# Minibinder substitutions against a bZIP domain-containing protein

The target is a bZIP domain-containing protein from a marine sediment metagenome.

Target sequence: MTKKKSVERGKVTLGVKDLSNETHMFLQRLDDVVSQCGDSMLITKLAEIVDAIKAECGEDAKVSVHIDDYFGNHVDITWYRPETDEEWAKRLEANKNKAAGQRKKRATDKKNKEIKERAELARLSKKYKA

Starting binder sequence: SSESLLALMKEKGVNIGKFPKGASIKAYVERIAQELFPGKSFKEQLEEILKYTDHPRIVSQAYYLLKQEEQ

This is the structural model for those sequences.
Amino acid sequence: MTKKKSVERGKVTLGVKDLSNETHMFLQRLDDVVSQCGDSMLITKLAEIVDAIKAECGEDAKVSVHIDDYFGNHVDITWYRPETDEEWAKRLEANKNKAAGQRKKRATDKKNKEIKERAELARLSKKYKA
Amino acid sequence: SSESLLALMKEKGVNIGKFPKGASIKAYVERIAQELFPGKSFKEQLEEILKYTDHPRIVSQAYYLLKQEEQ
Repeated sequence: MTKKKSVERGKVTLGVKDLSNETHMFLQRLDDVVSQCGDSMLITKLAEIVDAIKAECGEDAKVSVHIDDYFGNHVDITWYRPETDEEWAKRLEANKNKAAGQRKKRATDKKNKEIKERAELARLSKKYKA
Repeated sequence: SSESLLALMKEKGVNIGKFPKGASIKAYVERIAQELFPGKSFKEQLEEILKYTDHPRIVSQAYYLLKQEEQ
């Protein structure tokens, strides 16, 4: 359980909802090409969009294309930021509470197993009593 | 957590249909706003849409329109 460095500050996954309004405008243009058969854009325009995404989301940002028959094909963007101090503290407290709950559950399960075993022993003893 | 616009459309008995090929995404989002959230200001309608979808294309259009409303 403690072999990982889970107490270190983690990362939060970000998506399109987290983009600035300006970057949404760039993404909308890319979505138009992806969603419409036969549409195209200049390579220099694509480079401009990529540059805007890199500037806001970082060079490790990932782009994926999704097929959506109802709302149209679209581009998704995924990147990361570090947890805030509050998010980090909440995750550490949740981990602490989960560990405490797991210890309690294991203790309860052991107790219940012992109860069942004693009940079975008592039943068998009574059945075969001379 | 986000909820599906499709589920909300079903709950409210609204049938907007699929996004038409070659149509304006602006017009489609405006129709969603009007049909799902009548009686609210357009700004409020866009804010409601953002509560119910993670679909990047709709999200991008809604944020763009919200920026226009704030000017």

Every binding outcome here, like every structure, comes from a computed prediction rather than a measurement.

## Contacts with target Tyr70, Phe71 and Lys17

How do Met9Leu and Lys18Tyr affect the starting binder, which is the initial working design?

Prediction: The pair is predicted to be damaging and is not kept. Binder Met9, in helix 1, originally rests against target Phe71, and binder loop residue Lys18 against target Tyr70. The variant has no reliable bound model to show which change matters.

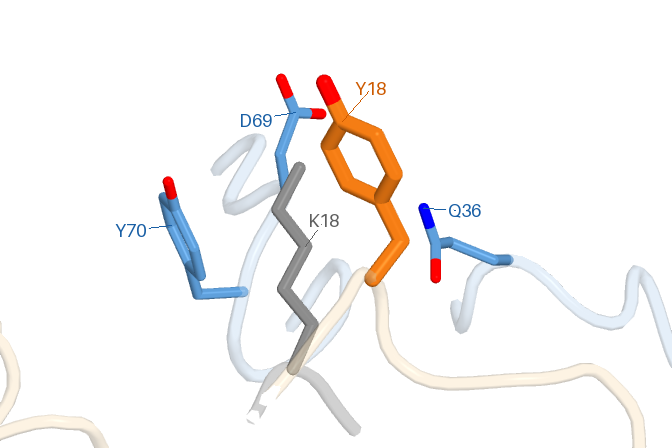
Lys18Tyr is shown near target Gln36, Asp69 and Tyr70, with the old side chain gray, the new one orange and target residues blue. Throughout, dashed lines are the polar contacts of just the one model drawn; the description keeps to bonds found in a majority of the models.

What follows from Leu5His with Ile58Lys?

Prediction: Predicted affinity decreases. Binder Leu5 (helix 1) and Ile58 (helix 4) both touch target Phe71 in the working design. The new contacts are uncertain, but polar or charged replacements plausibly make poorer surroundings for a nonpolar ring.

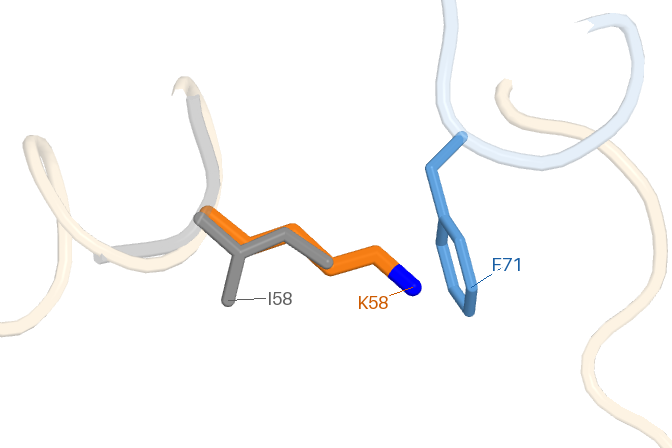
Ile58Lys appears beside target Phe71, with the variant laid onto the earlier design's pose.

How does a design with Lys18Gly and Leu50His fare?

Prediction: It is predicted to bind worse. Glycine removes the side chain that meets target Tyr70, while histidine replaces a helix 3 leucine whose backbone hydrogen-bonds to target Lys17. A looser loop or a disturbed helix could be responsible, though no dependable pose confirms either.

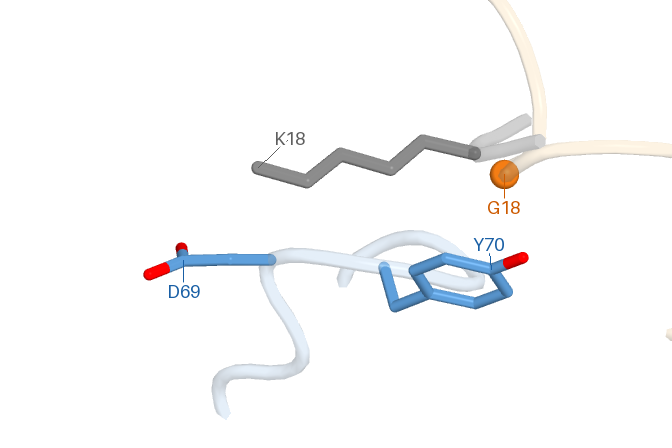
Lys18Gly is shown with target Asp69 and Tyr70.

What is the effect of Leu6Phe and Val59Lys?

Prediction: Together they are predicted to be deleterious. Binder Leu6, in helix 1, lies against target Tyr70 and Phe71, and binder Val59, in helix 4, against target Val16 and Lys17. The new geometry is unresolved, but phenylalanine may crowd the rings, and lysine may repel target Lys17.

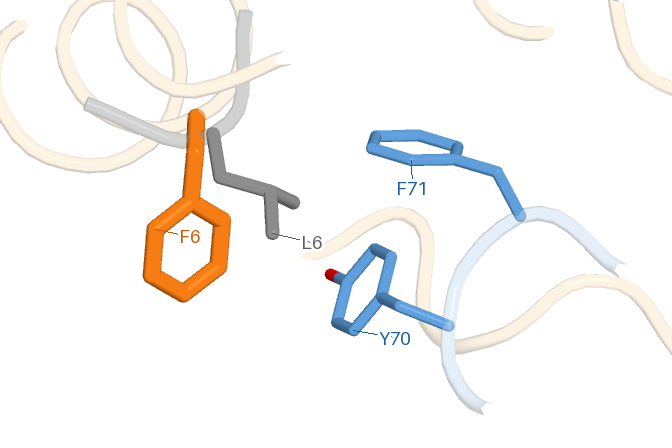
Leu6Phe is drawn beside target Tyr70 and Phe71.

What happens with Gly17Trp and Phe19Leu?

Prediction: Modelled binding weakens. Both original loop residues hydrogen-bond to target Tyr70 through their backbones, and binder Phe19 also contacts target Phe71. The variant cannot be placed reliably; replacing a flexible glycine and an aromatic ring may reshape the loop.

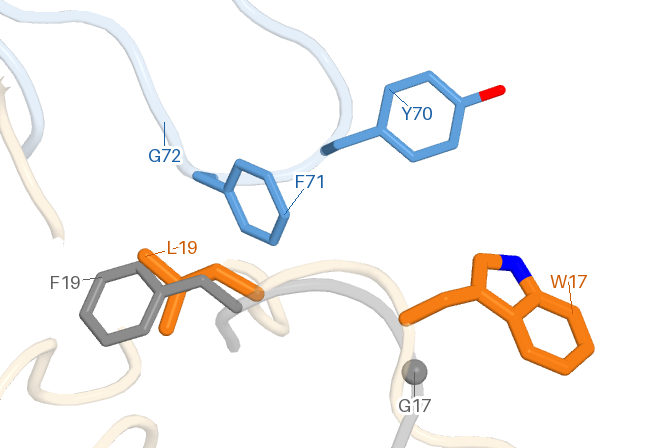
Gly17Trp and Phe19Leu appear with target Tyr70, Phe71 and Gly72.

How does the binder respond to Thr53Tyr and Tyr63Ser?

Prediction: The substitutions are predicted to be tolerated, but are not adopted. Binder loop residue 53 trades a backbone hydrogen bond to target Lys17 for packing against it. In helix 4, binder Tyr63 hydrogen-bonds to that lysine's backbone and contacts target His24, whereas serine hardly reaches either. Binder His55 also loses its contacts with target His74.

Gains elsewhere may compensate: binder Ser60 and Tyr64 now meet target Val16 and His24, respectively, and binder Lys67 hydrogen-bonds to the backbone of target Leu19.

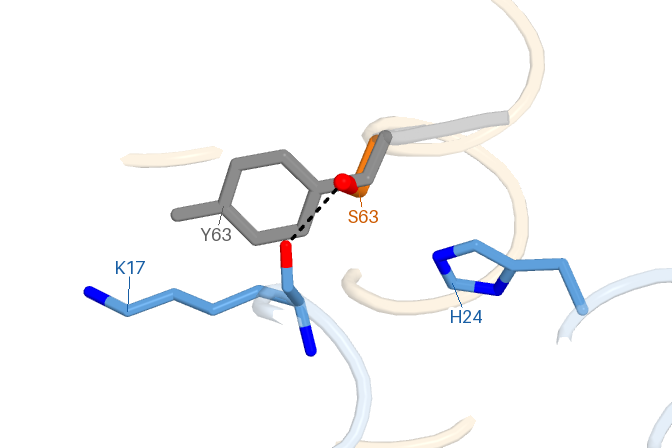
Tyr63Ser is shown near target Lys17 and His24, with the old binder laid onto the new pose.

What do Leu6Tyr and Ile25Pro do?

Prediction: They lower predicted affinity. Tyrosine adds bulk where binder Leu6 meets target Tyr70 and Phe71. Binder Ile25 has no lasting target contact, but proline could disrupt helix 2 there. Without a trustworthy pose, both explanations remain open.

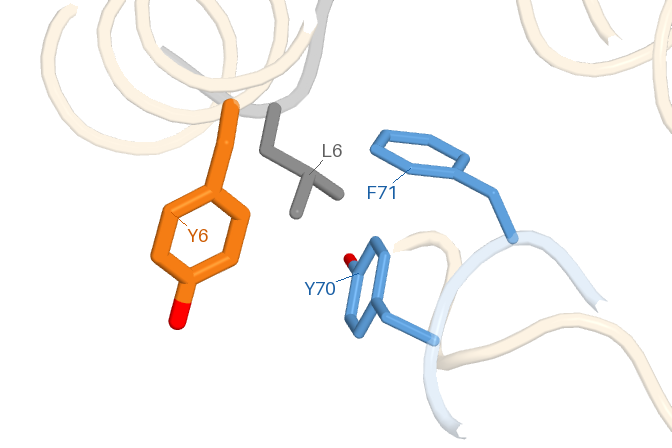
Leu6Tyr appears next to target Tyr70 and Phe71.

How does Val59Lys fare when paired with Ser41Thr?

Prediction: This design is predicted to bind worse. Binder Ser41 is a loop residue without steady target contact, and the variant's placement is uncertain. Two setbacks sharing Val59Lys suggest, without isolating it, that a long, positive side chain is ill suited to target Val16 and Lys17.

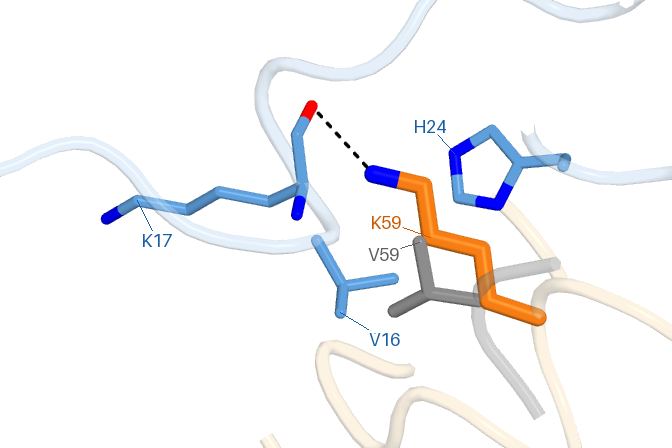
Val59Lys is drawn with target Val16, Lys17 and His24.

## Binder helix 4 and its surroundings

What comes of Arg57Glu with Gln61Trp?

Prediction: The combination is predicted to be damaging. In helix 4, binder Arg57 forms a salt bridge with target Asp32, touches target Asp31 and hydrogen-bonds to target Ser35. Binder Gln61 hydrogen-bonds to target Gln28. No clear pose emerges, but glutamate would face like charges, and tryptophan may fit poorly at a polar contact.

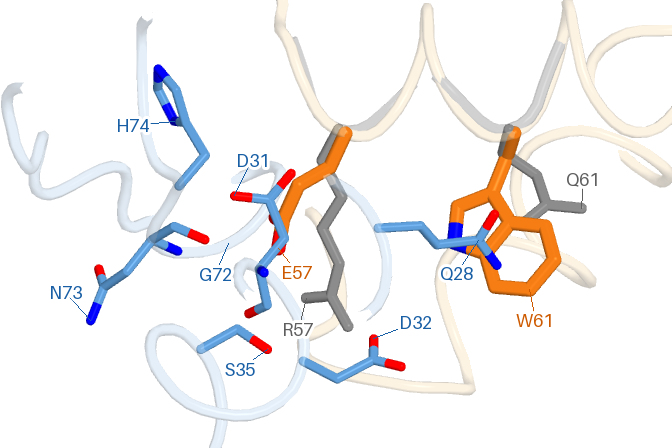
Arg57Glu and Gln61Trp are laid onto the earlier design's pose near target Gln28, Asp31, Asp32 and Ser35.

What about Leu6Tyr with Arg57Met?

Prediction: Computed affinity falls. Methionine keeps much of arginine's length but cannot form the salt bridge to target Asp32, and tyrosine may crowd target Tyr70 and Phe71. The model is too uncertain to separate these effects.

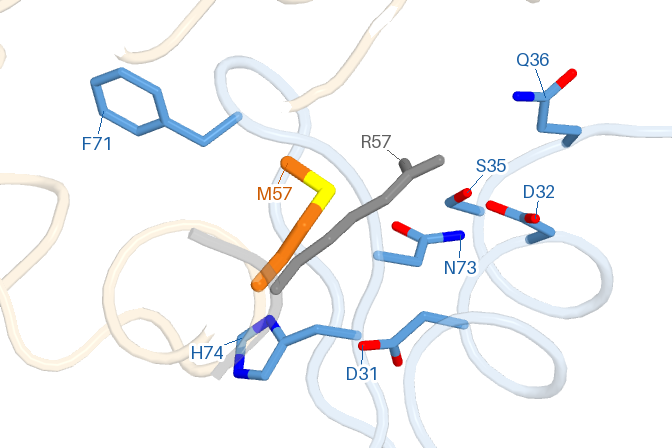
Arg57Met is shown near target Asp31, Asp32, Ser35 and His74.

How do Leu50Lys and Asp54Gln change binding?

Prediction: They are predicted to be deleterious. Binder Leu50 and loop residue Asp54 both contact target Lys17. Adding a positive charge and removing a negative one may make this patch less welcoming to that lysine, although the new contacts are unknown.

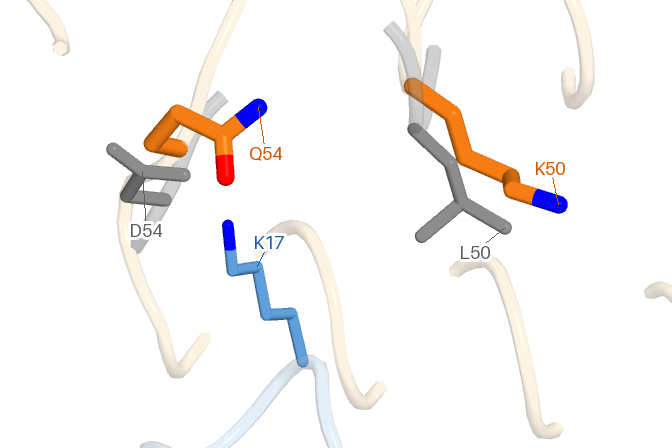
Leu50Lys and Asp54Gln appear with target Lys17.

Where do Arg57Ser and Tyr63Thr leave the design?

Prediction: It is predicted to bind worse. Shorter side chains replace those reaching target Asp32 and His24, and the complex is poorly defined. Since serine at binder position 63 is tolerated in another pairing, losing the arginine seems the likelier cause.

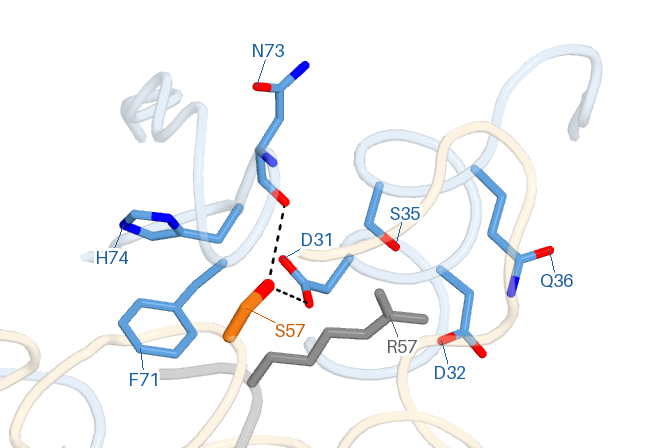
Arg57Ser is drawn near target Asp31, Asp32 and Ser35.

What results from Lys18Tyr with Ser60Arg?

Prediction: The pair is predicted to be neutral, and the working design stays. Binder Lys18 originally touches target Tyr70, while binder Ser60, in helix 4, hydrogen-bonds to target His24. The variant lacks a reliable pose, so contacts cannot explain the result.

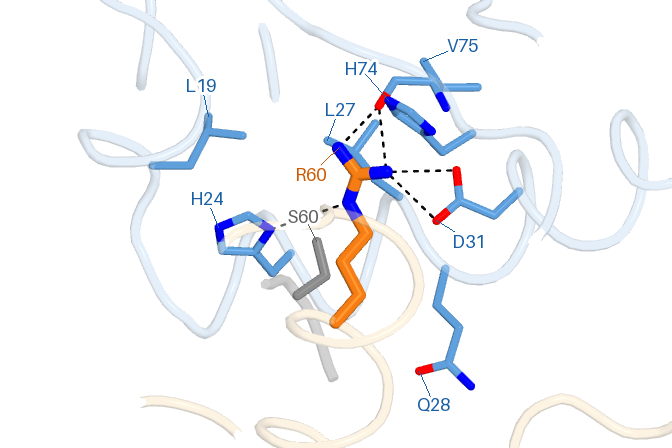
Ser60Arg is shown among target Leu19, His24, Leu27 and Gln28.

How do Ser2Trp and Arg57Tyr perform?

Prediction: Predicted affinity decreases. Binder Ser2, near the chain's start, has no steady target contact in the working design, and the new arrangement is unclear. Every design replacing binder Arg57 fares worse, consistent with a need for positive charge near target Asp31 and Asp32, though each carries a second substitution.

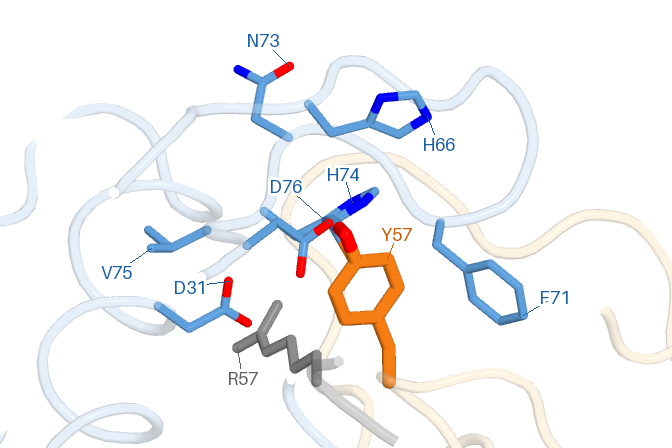
Arg57Tyr appears with target Asp31, Phe71, His74 and Asp76.

## The target's Asp68 to Asp76 loop and strand

What is the outcome of Leu6Gln and Leu50Phe?

Prediction: They are predicted to be tolerated, and neither is carried forward. Binder Gln6 keeps contact with target Tyr70 but not Phe71, and binder Phe50 loses the backbone hydrogen bond to target Lys17. Those two contacts appear dispensable in this pairing.

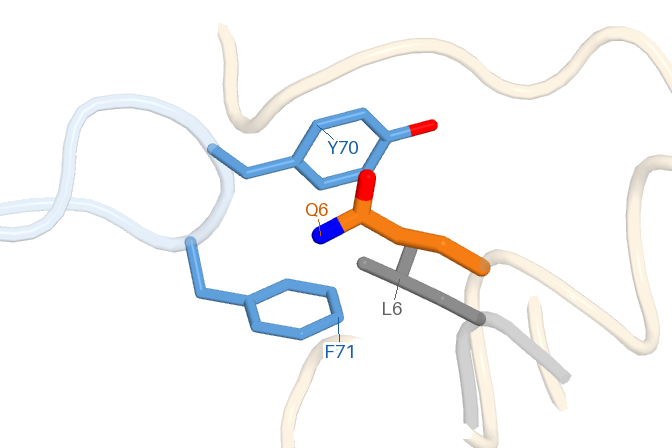
Leu6Gln is shown beside target Tyr70 and Phe71.

What do Phe19Asn and Tyr28Glu bring?

Prediction: The design is predicted to bind worse. Binder Phe19 and helix 2 residue Tyr28 both lie against target Phe71. Smaller, polar replacements probably strip away some of its aromatic cover, though the variant cannot be positioned with confidence.

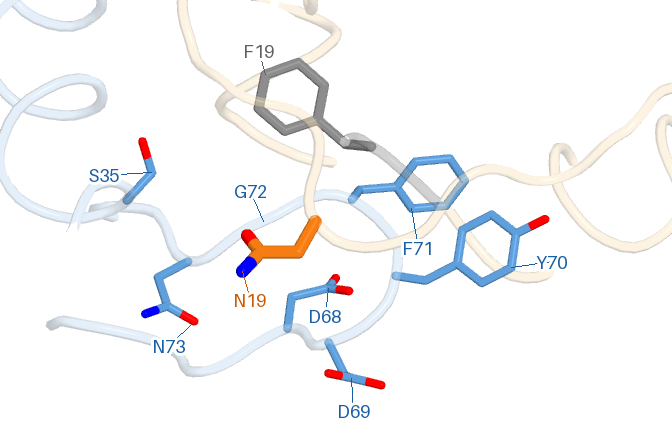
Phe19Asn is laid onto the earlier design's pose near target Tyr70, Phe71 and Gly72.

How does the binder fare with Asn15Lys and Pro20Lys?

Prediction: Predicted affinity is about the same, so the working design stands. Neither loop position steadily touches the target, before or after. A backbone hydrogen bond to target Tyr70 shifts from binder Gly17 to Ile16, and binder His55 gains packing against target Asp68.

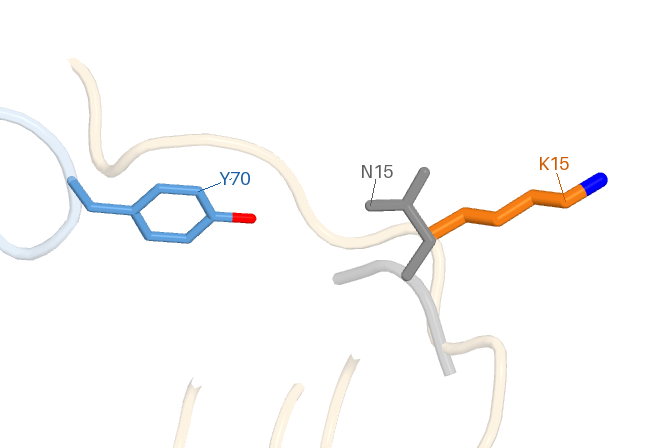
Asn15Lys is drawn with target Tyr70.

What happens when Pro20Lys accompanies Pro56Ala?

Prediction: Predicted affinity increases greatly, and this becomes the working design. Binder Lys20 still makes no steady target contact. Early in helix 4, binder Ala56 retains proline's packing against target Val16, His74 and Asp76, and adds a backbone hydrogen bond to that histidine. Binder His55 again gains packing against target Asp68.

Alanine has the backbone NH that proline lacks, which could explain the new bond. The earlier neutral design containing Pro20Lys also points toward Pro56Ala, although neither substitution is tested alone.

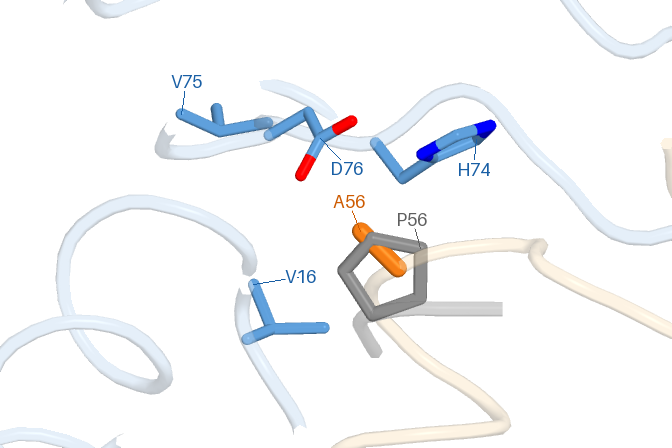
Pro56Ala appears with target Val16, His74, Val75 and Asp76.

What do Phe19Tyr and Ile25Phe do to this working design?

Prediction: They are predicted to be beneficial, and both are kept. Binder Tyr19 preserves the backbone hydrogen bond with target Tyr70 and the contact with target Phe71. In helix 2, binder Phe25 only grazes target Gln28 and Phe71, where isoleucine has no steady contact.

Binder Tyr64 gains contact with target Asn21, while binder Ala56 and Val59 lose packing against target His74 and Lys17, respectively. These mixed shifts do not clearly explain the gain or assign it to either substitution.

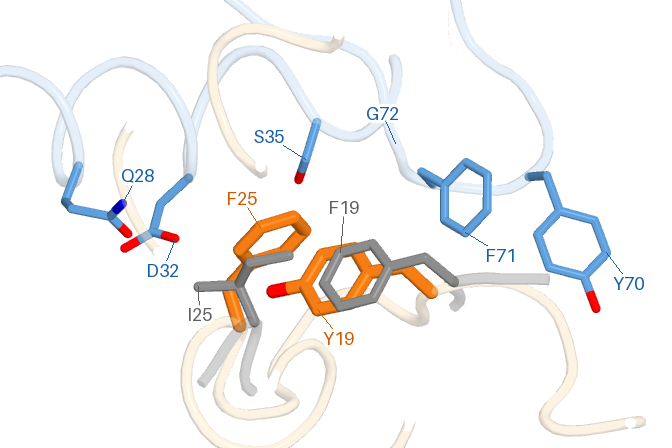
Phe19Tyr and Ile25Phe are shown near target Gln28, Tyr70 and Phe71.

## The whole interface

The best design carries Phe19Tyr, Pro20Lys, Ile25Phe and Pro56Ala. It is predicted to bind far better than the starting binder, and its interface is modelled with confidence.

Final binder sequence: SSESLLALMKEKGVNIGKYKKGASFKAYVERIAQELFPGKSFKEQLEEILKYTDHARIVSQAYYLLKQEEQ

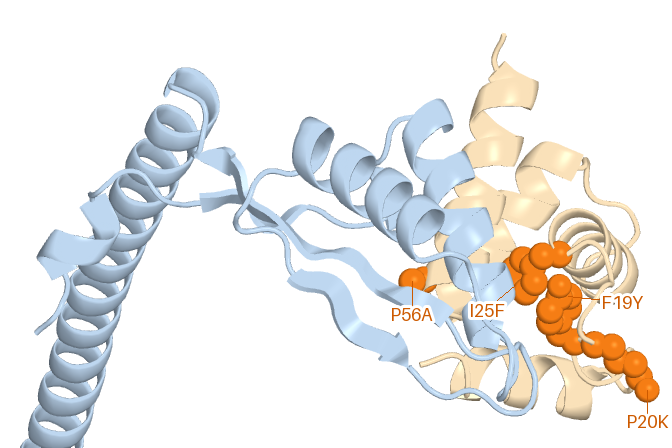
The final complex has the target in pale blue and the binder in pale orange, with side chains that differ from the start as orange spheres.

The predictions favor a nonpolar pocket around target Phe71, lined by binder Leu5, Leu6, Met9, Tyr19, Tyr28, Ile32 and Ile58, with loop backbone hydrogen bonds holding target Tyr70. Aromatic residues at binder positions 19 and 25 do well together.

Along binder helix 4, they favor alanine at 56, whose backbone can bond to target His74, and arginine at 57, facing target Asp31 and Asp32. Compact, nonpolar valine at 59 suits target Val16. Binder Ser60, Tyr63, Tyr64 and Lys67 extend the interface through hydrogen bonds and aromatic packing, while binder His55 hydrogen-bonds to target Gly72 and His74.

Because all substitutions come in pairs, advice on single positions is an inference. On that basis, the predictions disfavor polar replacements at binder positions 5, 19, 28 and 58, aromatic bulk at 6, proline at 25 or 56, lysine at 50 or 59, and any of the tested replacements for Arg57.